# Minibinder design against a Streptomyces ArsR-family regulator

An arginine projects from a target helix, one turn beyond a leucine and proline pair, and sets the character of this site: positive charge beside exposed hydrophobic surface. The target is a Streptomyces DNA-binding transcriptional regulator of the ArsR family, possibly a single domain of it.

Target sequence: MNVATTPVLVVPSVFGGPHLLVKHEPGFAAVVQYPLLPESDDQPGYATVHRRLEVLRDPGRQRIARAIAREPLTPSELATRSGMSLPQVSRHLARLREAGLVTVERDGRRAYYQLHLERVRRLGDDLLTALFH

Starting 94-residue minibinder: DDIDYLDKNFAERIDNLIKKNDEGEDVSIDLFALLLDASQIVFDKEFKEKFAPLSILYEKVEDMPEEEYKEFKKQMIELYRKYKEKIIKAIENQ

The predicted pose of the binder on its target:
Amino acid sequence: MNVATTPVLVVPSVFGGPHLLVKHEPGFAAVVQYPLLPESDDQPGYATVHRRLEVLRDPGRQRIARAIAREPLTPSELATRSGMSLPQVSRHLARLREAGLVTVERDGRRAYYQLHLERVRRLGDDLLTALFH
Amino acid sequence: DDIDYLDKNFAERIDNLIKKNDEGEDVSIDLFALLLDASQIVFDKEFKEKFAPLSILYEKVEDMPEEEYKEFKKQMIELYRKYKEKIIKAIENQ
Repeated sequence: MNVATTPVLVVPSVFGGPHLLVKHEPGFAAVVQYPLLPESDDQPGYATVHRRLEVLRDPGRQRIARAIAREPLTPSELATRSGMSLPQVSRHLARLREAGLVTVERDGRRAYYQLHLERVRRLGDDLLTALFH
Repeated sequence: DDIDYLDKNFAERIDNLIKKNDEGEDVSIDLFALLLDASQIVFDKEFKEKFAPLSILYEKVEDMPEEEYKEFKKQMIELYRKYKEKIIKAIENQ
């Protein structure tokens, strides 16, 4: 197919999320849709990405992240597994939570922390995207 | 890294946690973490004397009886409210 004869229509959108969307319908021009939103959960800005990188740089937070990547754990369980004090674990979890890198499920006074896998998985891509804004 | 966590947004962060607590959310872990950070830079003797027993109680927070837990949270919030300006000033002087 000769690409030079196929028109491309670029459409800004506030819907459809932060991802590049490519549509092509028979008999119509190919449509490339790009996100218009400046910053969102799916397209964090540079300051947010930088904060996430800074938070994950700490060796203690990396140990915690590895432990909660596979299963939810309470601060007490993390303290036992890591050998850190409960106050130290709690400080690390608060920093991870503020950076949006963990989710919390509560059962009474027990808080089960789990790594936010999607945000961690996307971190490199989010950095690249933020550098172009 | 821990220094970056103690920034000018500290008061806003704790005030938001207190609002969430009033709405029924359990904020004890986050509130304690911020007060622990403050305890490292605030040298006021009364603040340290009031915070030290709270840090000891925190070790059993997950198993604390309900009435004791309510008092524990209340004491953390009162400590913050009393020393809020001293904490902010200590952060600014770093």

Every structure and every effect on binding described here was computed, not measured.

That arginine is target R91. In the starting design, it and target R95 formed salt bridges with binder D2 and D37. Binder I29, F32, A33 and L36 on helix 2, with Y58 on helix 3, covered target L86, P87, S90, R91 and Y113. The binder stretch from E62 to Y69 reached target S76, R109 and R110. All substitutions were made in the binder, each mutant starting from the best design so far.

## 1. R13A+A33G+Y58W

Next to the starting design, the R13A+A33G+Y58W mutant was predicted to bind the target worse, and it was dropped. Binder A13 lost the salt bridge to target E98, and G33 only grazed target R91, where alanine had packed. Binder W58 kept the tyrosine's contacts and added target P87. Glycine may have cost both packing and helix stability, but its effect was not isolated.

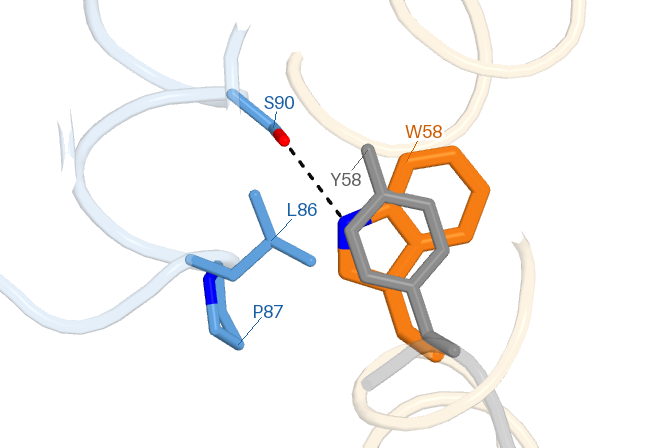
Y58W beside target L86, P87 and S90, with the old side chain gray, the new one orange and target residues blue. Here and below, any dashes link polar atoms that lie close in one sampled model; a bond that most other predictions lack is treated as absent in the text.

## 2. D1S+D37S+V61A

D1S+D37S+V61A was predicted to be detrimental relative to the starting design, which stayed in place. Binder S37 gave up the salt bridges to target R91 and R95, and binder E62 lost its hydrogen bond to the target S76 backbone. In exchange, S1 removed a like charge near target D58, and A61 gained a backbone hydrogen bond to target R109. These mixed changes did not single out a cause.

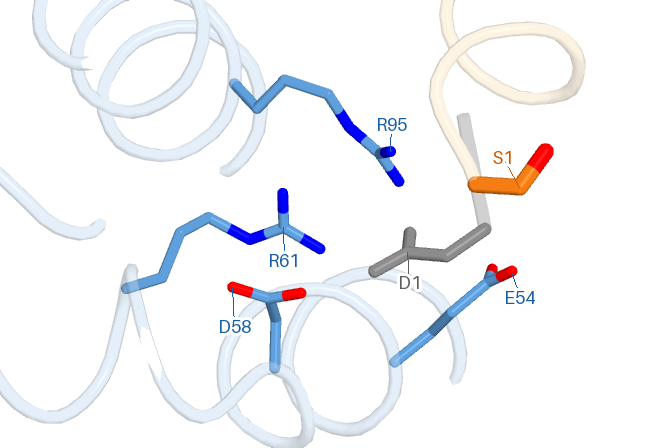
D1S with target E54, D58, R61 and R95.

## 3. R13N+E66D

The binder with R13N+E66D roughly matched the starting design in predicted binding and was not kept. On binder helix 4, the shorter D66 still paired with target R109. On helix 1, N13 lost the salt bridge to target E98, suggesting that this pairing contributed little.

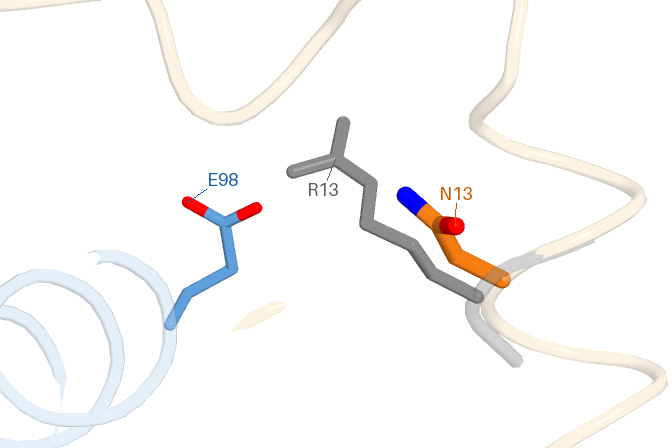
R13N with target E98.

## 4. E62T+D63E

The computed binding verdict on E62T+D63E was much worse than on the starting design, and the mutant was discarded. In the binder loop after helix 3, E62 had hydrogen-bonded to the side chain and backbone of target S76, and both acids had paired with target R110. The mutant could not be placed reliably, so its contacts were unknown. Threonine plausibly lacked the reach and charge of glutamate, though either substitution could have been responsible.

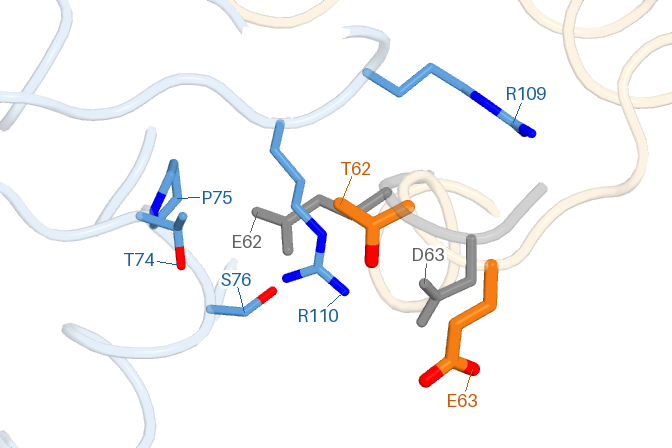
E62T+D63E with target T74, P75, S76, R109 and R110.

## 5. Y58W

With Y58W, the design ranked above the starting one in predicted binding and became the best design so far. Like tyrosine, tryptophan lay against target L86 and S90 and hydrogen-bonded to S90. Elsewhere, binder I29 gained packing with target L93, binder E62 settled against target S76, and binder D26 added a backbone hydrogen bond to target R97.

The larger ring probably fitted this patch better while preserving a hydrogen-bond donor. Its success alone suggested that R13A, A33G or both had masked a benefit in mutant 1.

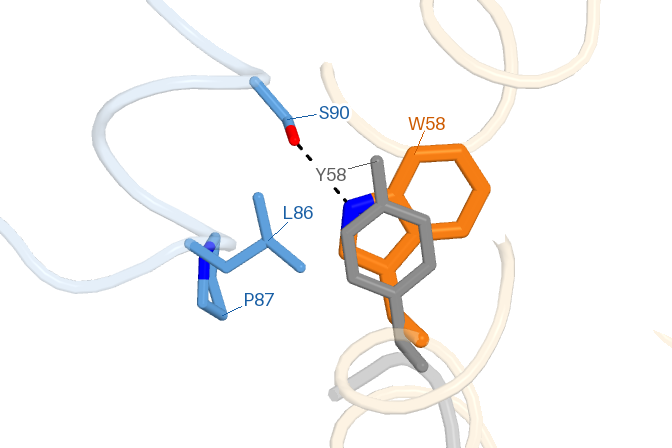
Y58W with target L86, P87 and S90.

## 6. Y5G+M64D

For the Y5G+M64D mutant, the modelled interface bound far worse than that of the best design so far, and neither substitution was kept. Binder G5 had no ring to lay against target R95, and D64 lost the backbone hydrogen bond to target R109. Binder D26 also lost its packing and backbone hydrogen bond with target R106. Either lost aromatic packing or a disturbed loop could explain the drop.

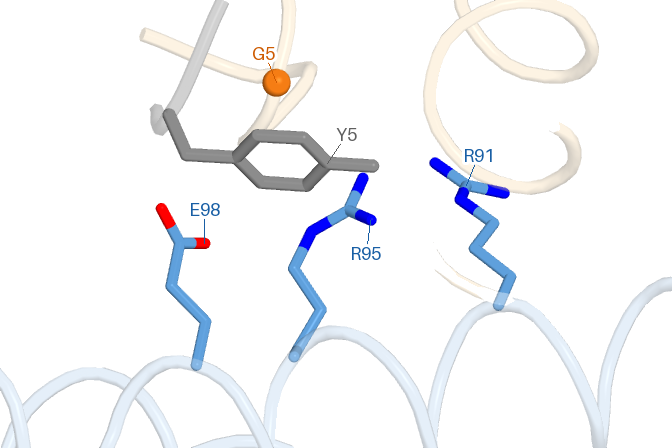
Y5G with target R91, R95 and E98.

## 7. D4Y+Y5W

Next to the best design so far, the D4Y+Y5W mutant was expected to bind about equally well, and it was set aside. Binder Y4 removed a like charge near target E54 but found no lasting partner. Binder W5 rested on target R95 as tyrosine had. Together with mutant 6, this suggested that a ring at position 5 was useful, with no evident reward for enlarging it.

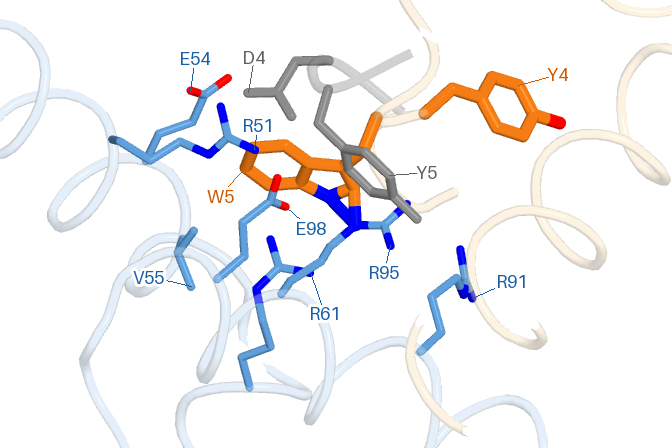
D4Y+Y5W with target residues including E54, R61, R91 and R95.

## 8. I3H+I29Y

I3H+I29Y was predicted to be strongly detrimental relative to the best design so far and was rejected. Binder I3 had only brushed target R95, so H3 had little contact to lose. Binder I29 had sat against target S90 and L93, whereas Y29 met target P75 instead, and nearby binder D26 lost its salt bridge to target R106. Tyrosine was probably too bulky for the space isoleucine had occupied, although it was not tested alone.

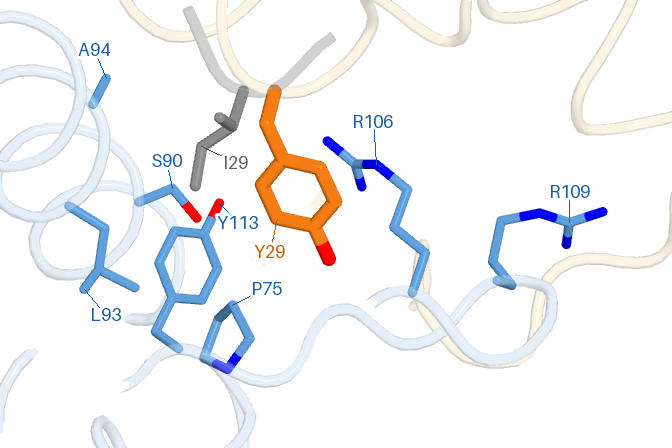
I29Y with target residues including P75, S90, L93 and Y113.

## 9. I3V+D26E+D37A

The binder with I3V+D26E+D37A came out about level with the best design so far in predicted binding and was not carried forward. Binder V3 made no stable contact. Binder E26 stayed against target R106 but lost the salt bridge and backbone hydrogen bond to it, while A37 let go of target R91 and R95. An acid at position 37 therefore appeared dispensable in this setting.

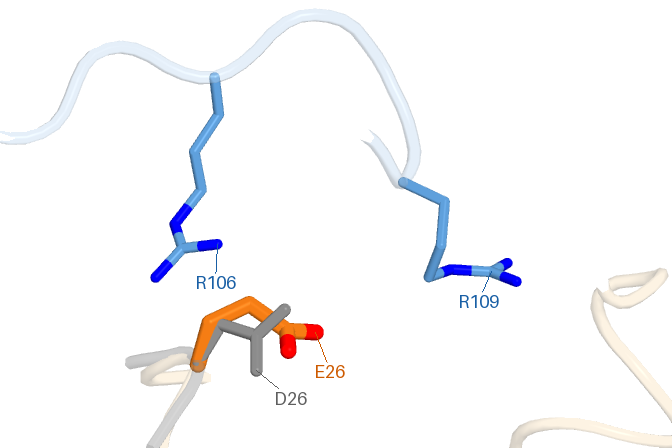
D26E with target R106 and R109.

## 10. I29L+L36F+D37S

The computed binding verdict on I29L+L36F+D37S was an improvement, making it the best design so far. Binder L29 kept target S90 and L93 and also reached A94 and Y113. Binder F36 added target Q88 to its packing with P87 and R91. Binder S37 lost the aspartate's salt bridges, but binder D4 now paired with target R95, and binder Y5 leaned on target R91.

Broader nonpolar packing may have outweighed the lost charge pairs, though no single substitution could be credited.

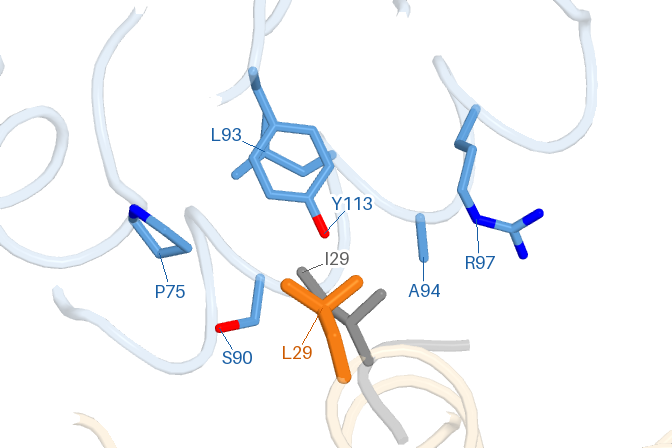
I29L with target P75, S90, L93, A94, R97 and Y113.

## 11. S37E+E66Q

With S37E+E66Q, the design ranked far below the best design so far in predicted binding and was dropped. Binder E37 formed a salt bridge with target R91, but binder Y5 lost its packing there, and binder D4 lost its salt bridge to target R95. Binder Q66 held target R109 by a hydrogen bond in place of a salt bridge. Crowding around target R91, the missing charge at binder position 66, or both may have been to blame.

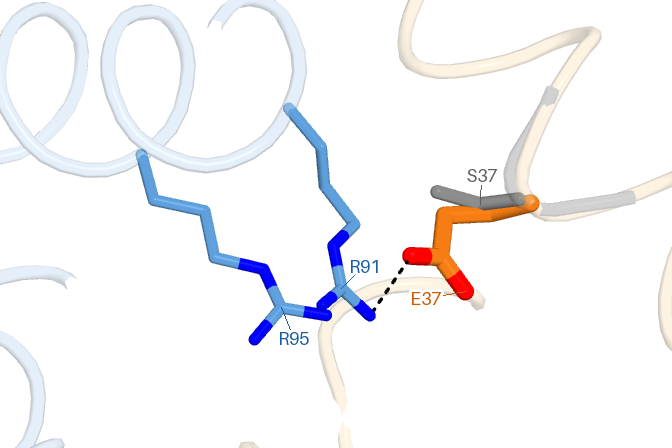
S37E with target R91 and R95.

## 12. D1S+E46D+P65S

For the D1S+E46D+P65S mutant, the modelled interface bound much like that of the best design so far, which was retained. Binder positions 1 and 46 had no persistent contact before or after, and position 65 only skimmed target R109. The adjoining binder loop lost some polar contacts with target S76, R109 and R110, while binder E62 gained packing against R110. The loop apparently tolerated some rearrangement.

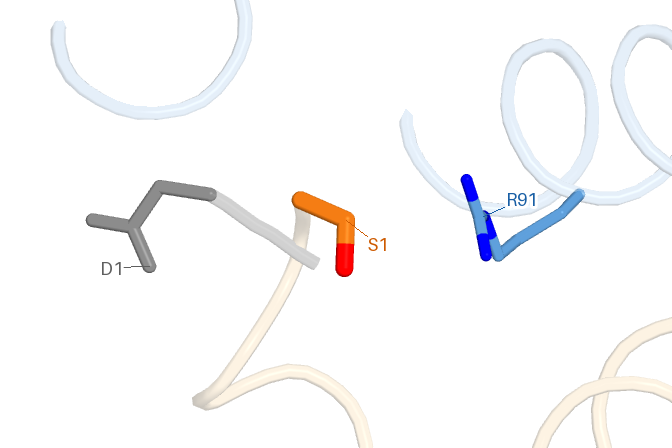
D1S with target R91, the old binder overlaid on the new pose.

## 13. K20L+Q40E

Next to the best design so far, the K20L+Q40E mutant was predicted to bind better, and both substitutions were carried forward. On binder helix 2, Q40 had hardly reached target R91. E40 formed a salt bridge with it, and binder S37 gained a hydrogen bond to the same arginine. Binder position 20 had no lasting target contact as lysine or leucine. The new charge pair was the likelier explanation, although an indirect effect of K20L remained possible.

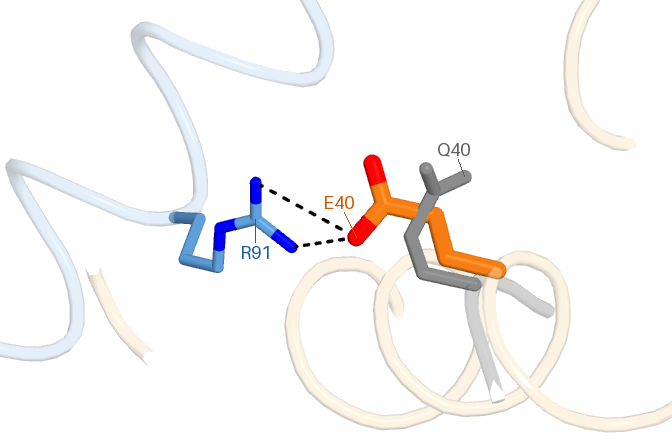
Q40E with target R91.

## 14. D1S

D1S was predicted to be about neutral for binding relative to the best design so far and was not adopted. Binder D1 had made a backbone hydrogen bond to target D58, which S1 lacked. A contact at the end of a chain, where mobility is usually high, was probably worth little.

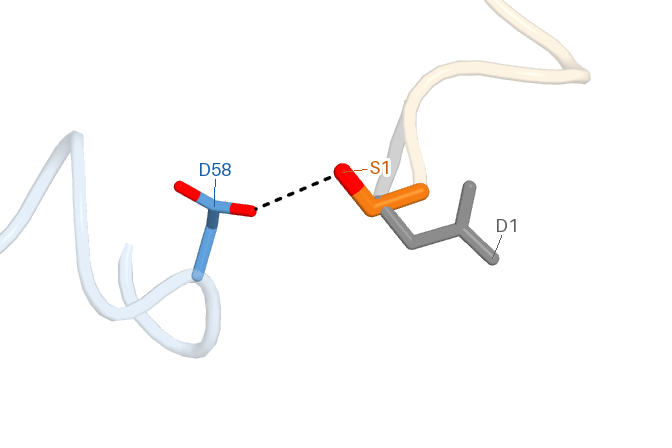
D1S with target D58.

## 15. D26N+L29V+F32V

The binder with D26N+L29V+F32V was predicted to underperform the best design so far by a wide margin and was discarded. Binder D26 had paired with target R106, L29 had nestled among target S90, L93, A94 and Y113, and F32 had covered target P87. No trustworthy arrangement of the mutant complex emerged. Removing a charge while shrinking the hydrophobic side chains probably took away too much support, but the individual effects could not be separated.

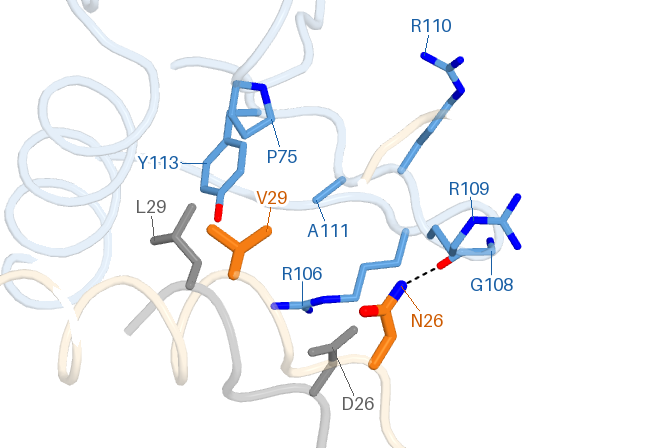
D26N+L29V with target residues including P75, R106, R109 and Y113.

## 16. P65S+K89E

For P65S+K89E, computed binding held about steady, and the best design so far was unchanged. Binder position 65 remained at the fringe of target R109, and binder position 89 made no regular contact. Binder E62 gained a salt bridge to target R110, while backbone hydrogen bonds with target S76 and R109 disappeared, changes that may have offset each other.

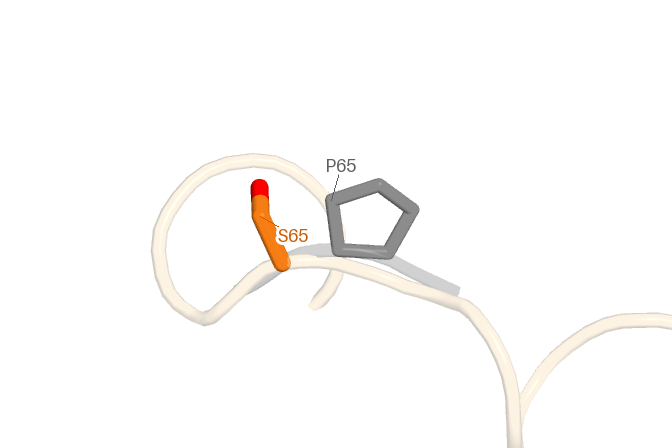
P65S, with no target residue near enough to be drawn.

## 17. V61A

With V61A, the design ranked alongside the best design so far in predicted binding, and the substitution was not kept. Valine and alanine at this position on binder helix 3 both made only glancing contact with target R109. Binder W58 lost its packing against target S90 at no evident cost.

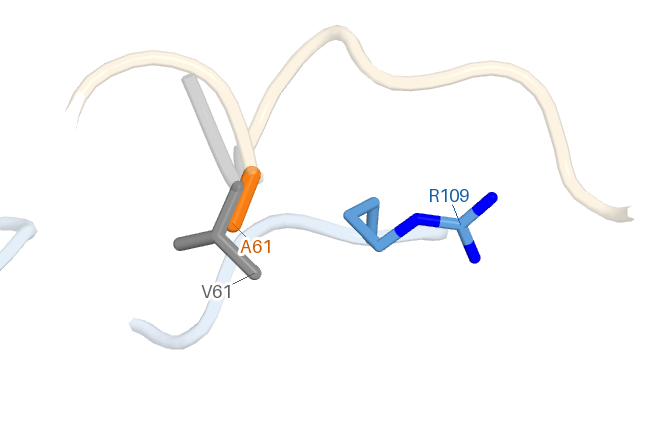
V61A with target R109.

## The resulting design

The best design overall was mutant 13, which carried K20L+I29L+L36F+D37S+Q40E+Y58W relative to the start. It was predicted to bind far better than the starting design, and its interface was modelled with confidence.

Final sequence: DDIDYLDKNFAERIDNLIKLNDEGEDVSLDLFALLFSASEIVFDKEFKEKFAPLSILWEKVEDMPEEEYKEFKKQMIELYRKYKEKIIKAIENQ

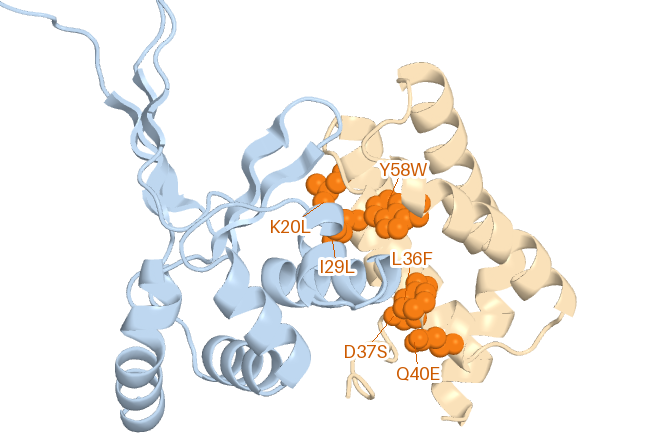
The whole final complex, with the target pale blue, the binder pale orange and side chains that differ from the start as orange spheres.

## What this target wants from a binder

The predictions favored a closely fitted hydrophobic face against the target helix from L86 to A94. On the binder, that meant leucine at 29 reaching target L93 and Y113, phenylalanines at 32 and 36 over target P87, and alanine at 33 against target R91. Tryptophan at 58 supplied a ring and a hydrogen-bond donor beside target L86 and S90, and it was the only gain isolated as a single substitution.

Around that face, the favored design met the target's arginines with acids and rings. Binder E40 and a small polar S37 engaged target R91, while binder D2, D4 and Y5 engaged target R95. Binder D26 and D30 paired with target R106 and R97, respectively. Binder E62 hydrogen-bonded to target S76, D63 paired with target R110, and E66 and Y69 held target R109.

The predictions disfavored mutants with glycine at binder position 5 or 33, tyrosine at 29, valines at 29 and 32 together with a neutral residue at 26, or E62T+D63E. Each warning came from combined substitutions, so none rests on one residue alone. Binder positions 1, 46, 61, 65 and 89 tolerated the changes tried without offering a gain. A new salt bridge was no guarantee either: S37E+E66Q added one to target R91 and fared far worse, whereas the favored design reached that arginine from position 40 and kept the surrounding packing intact.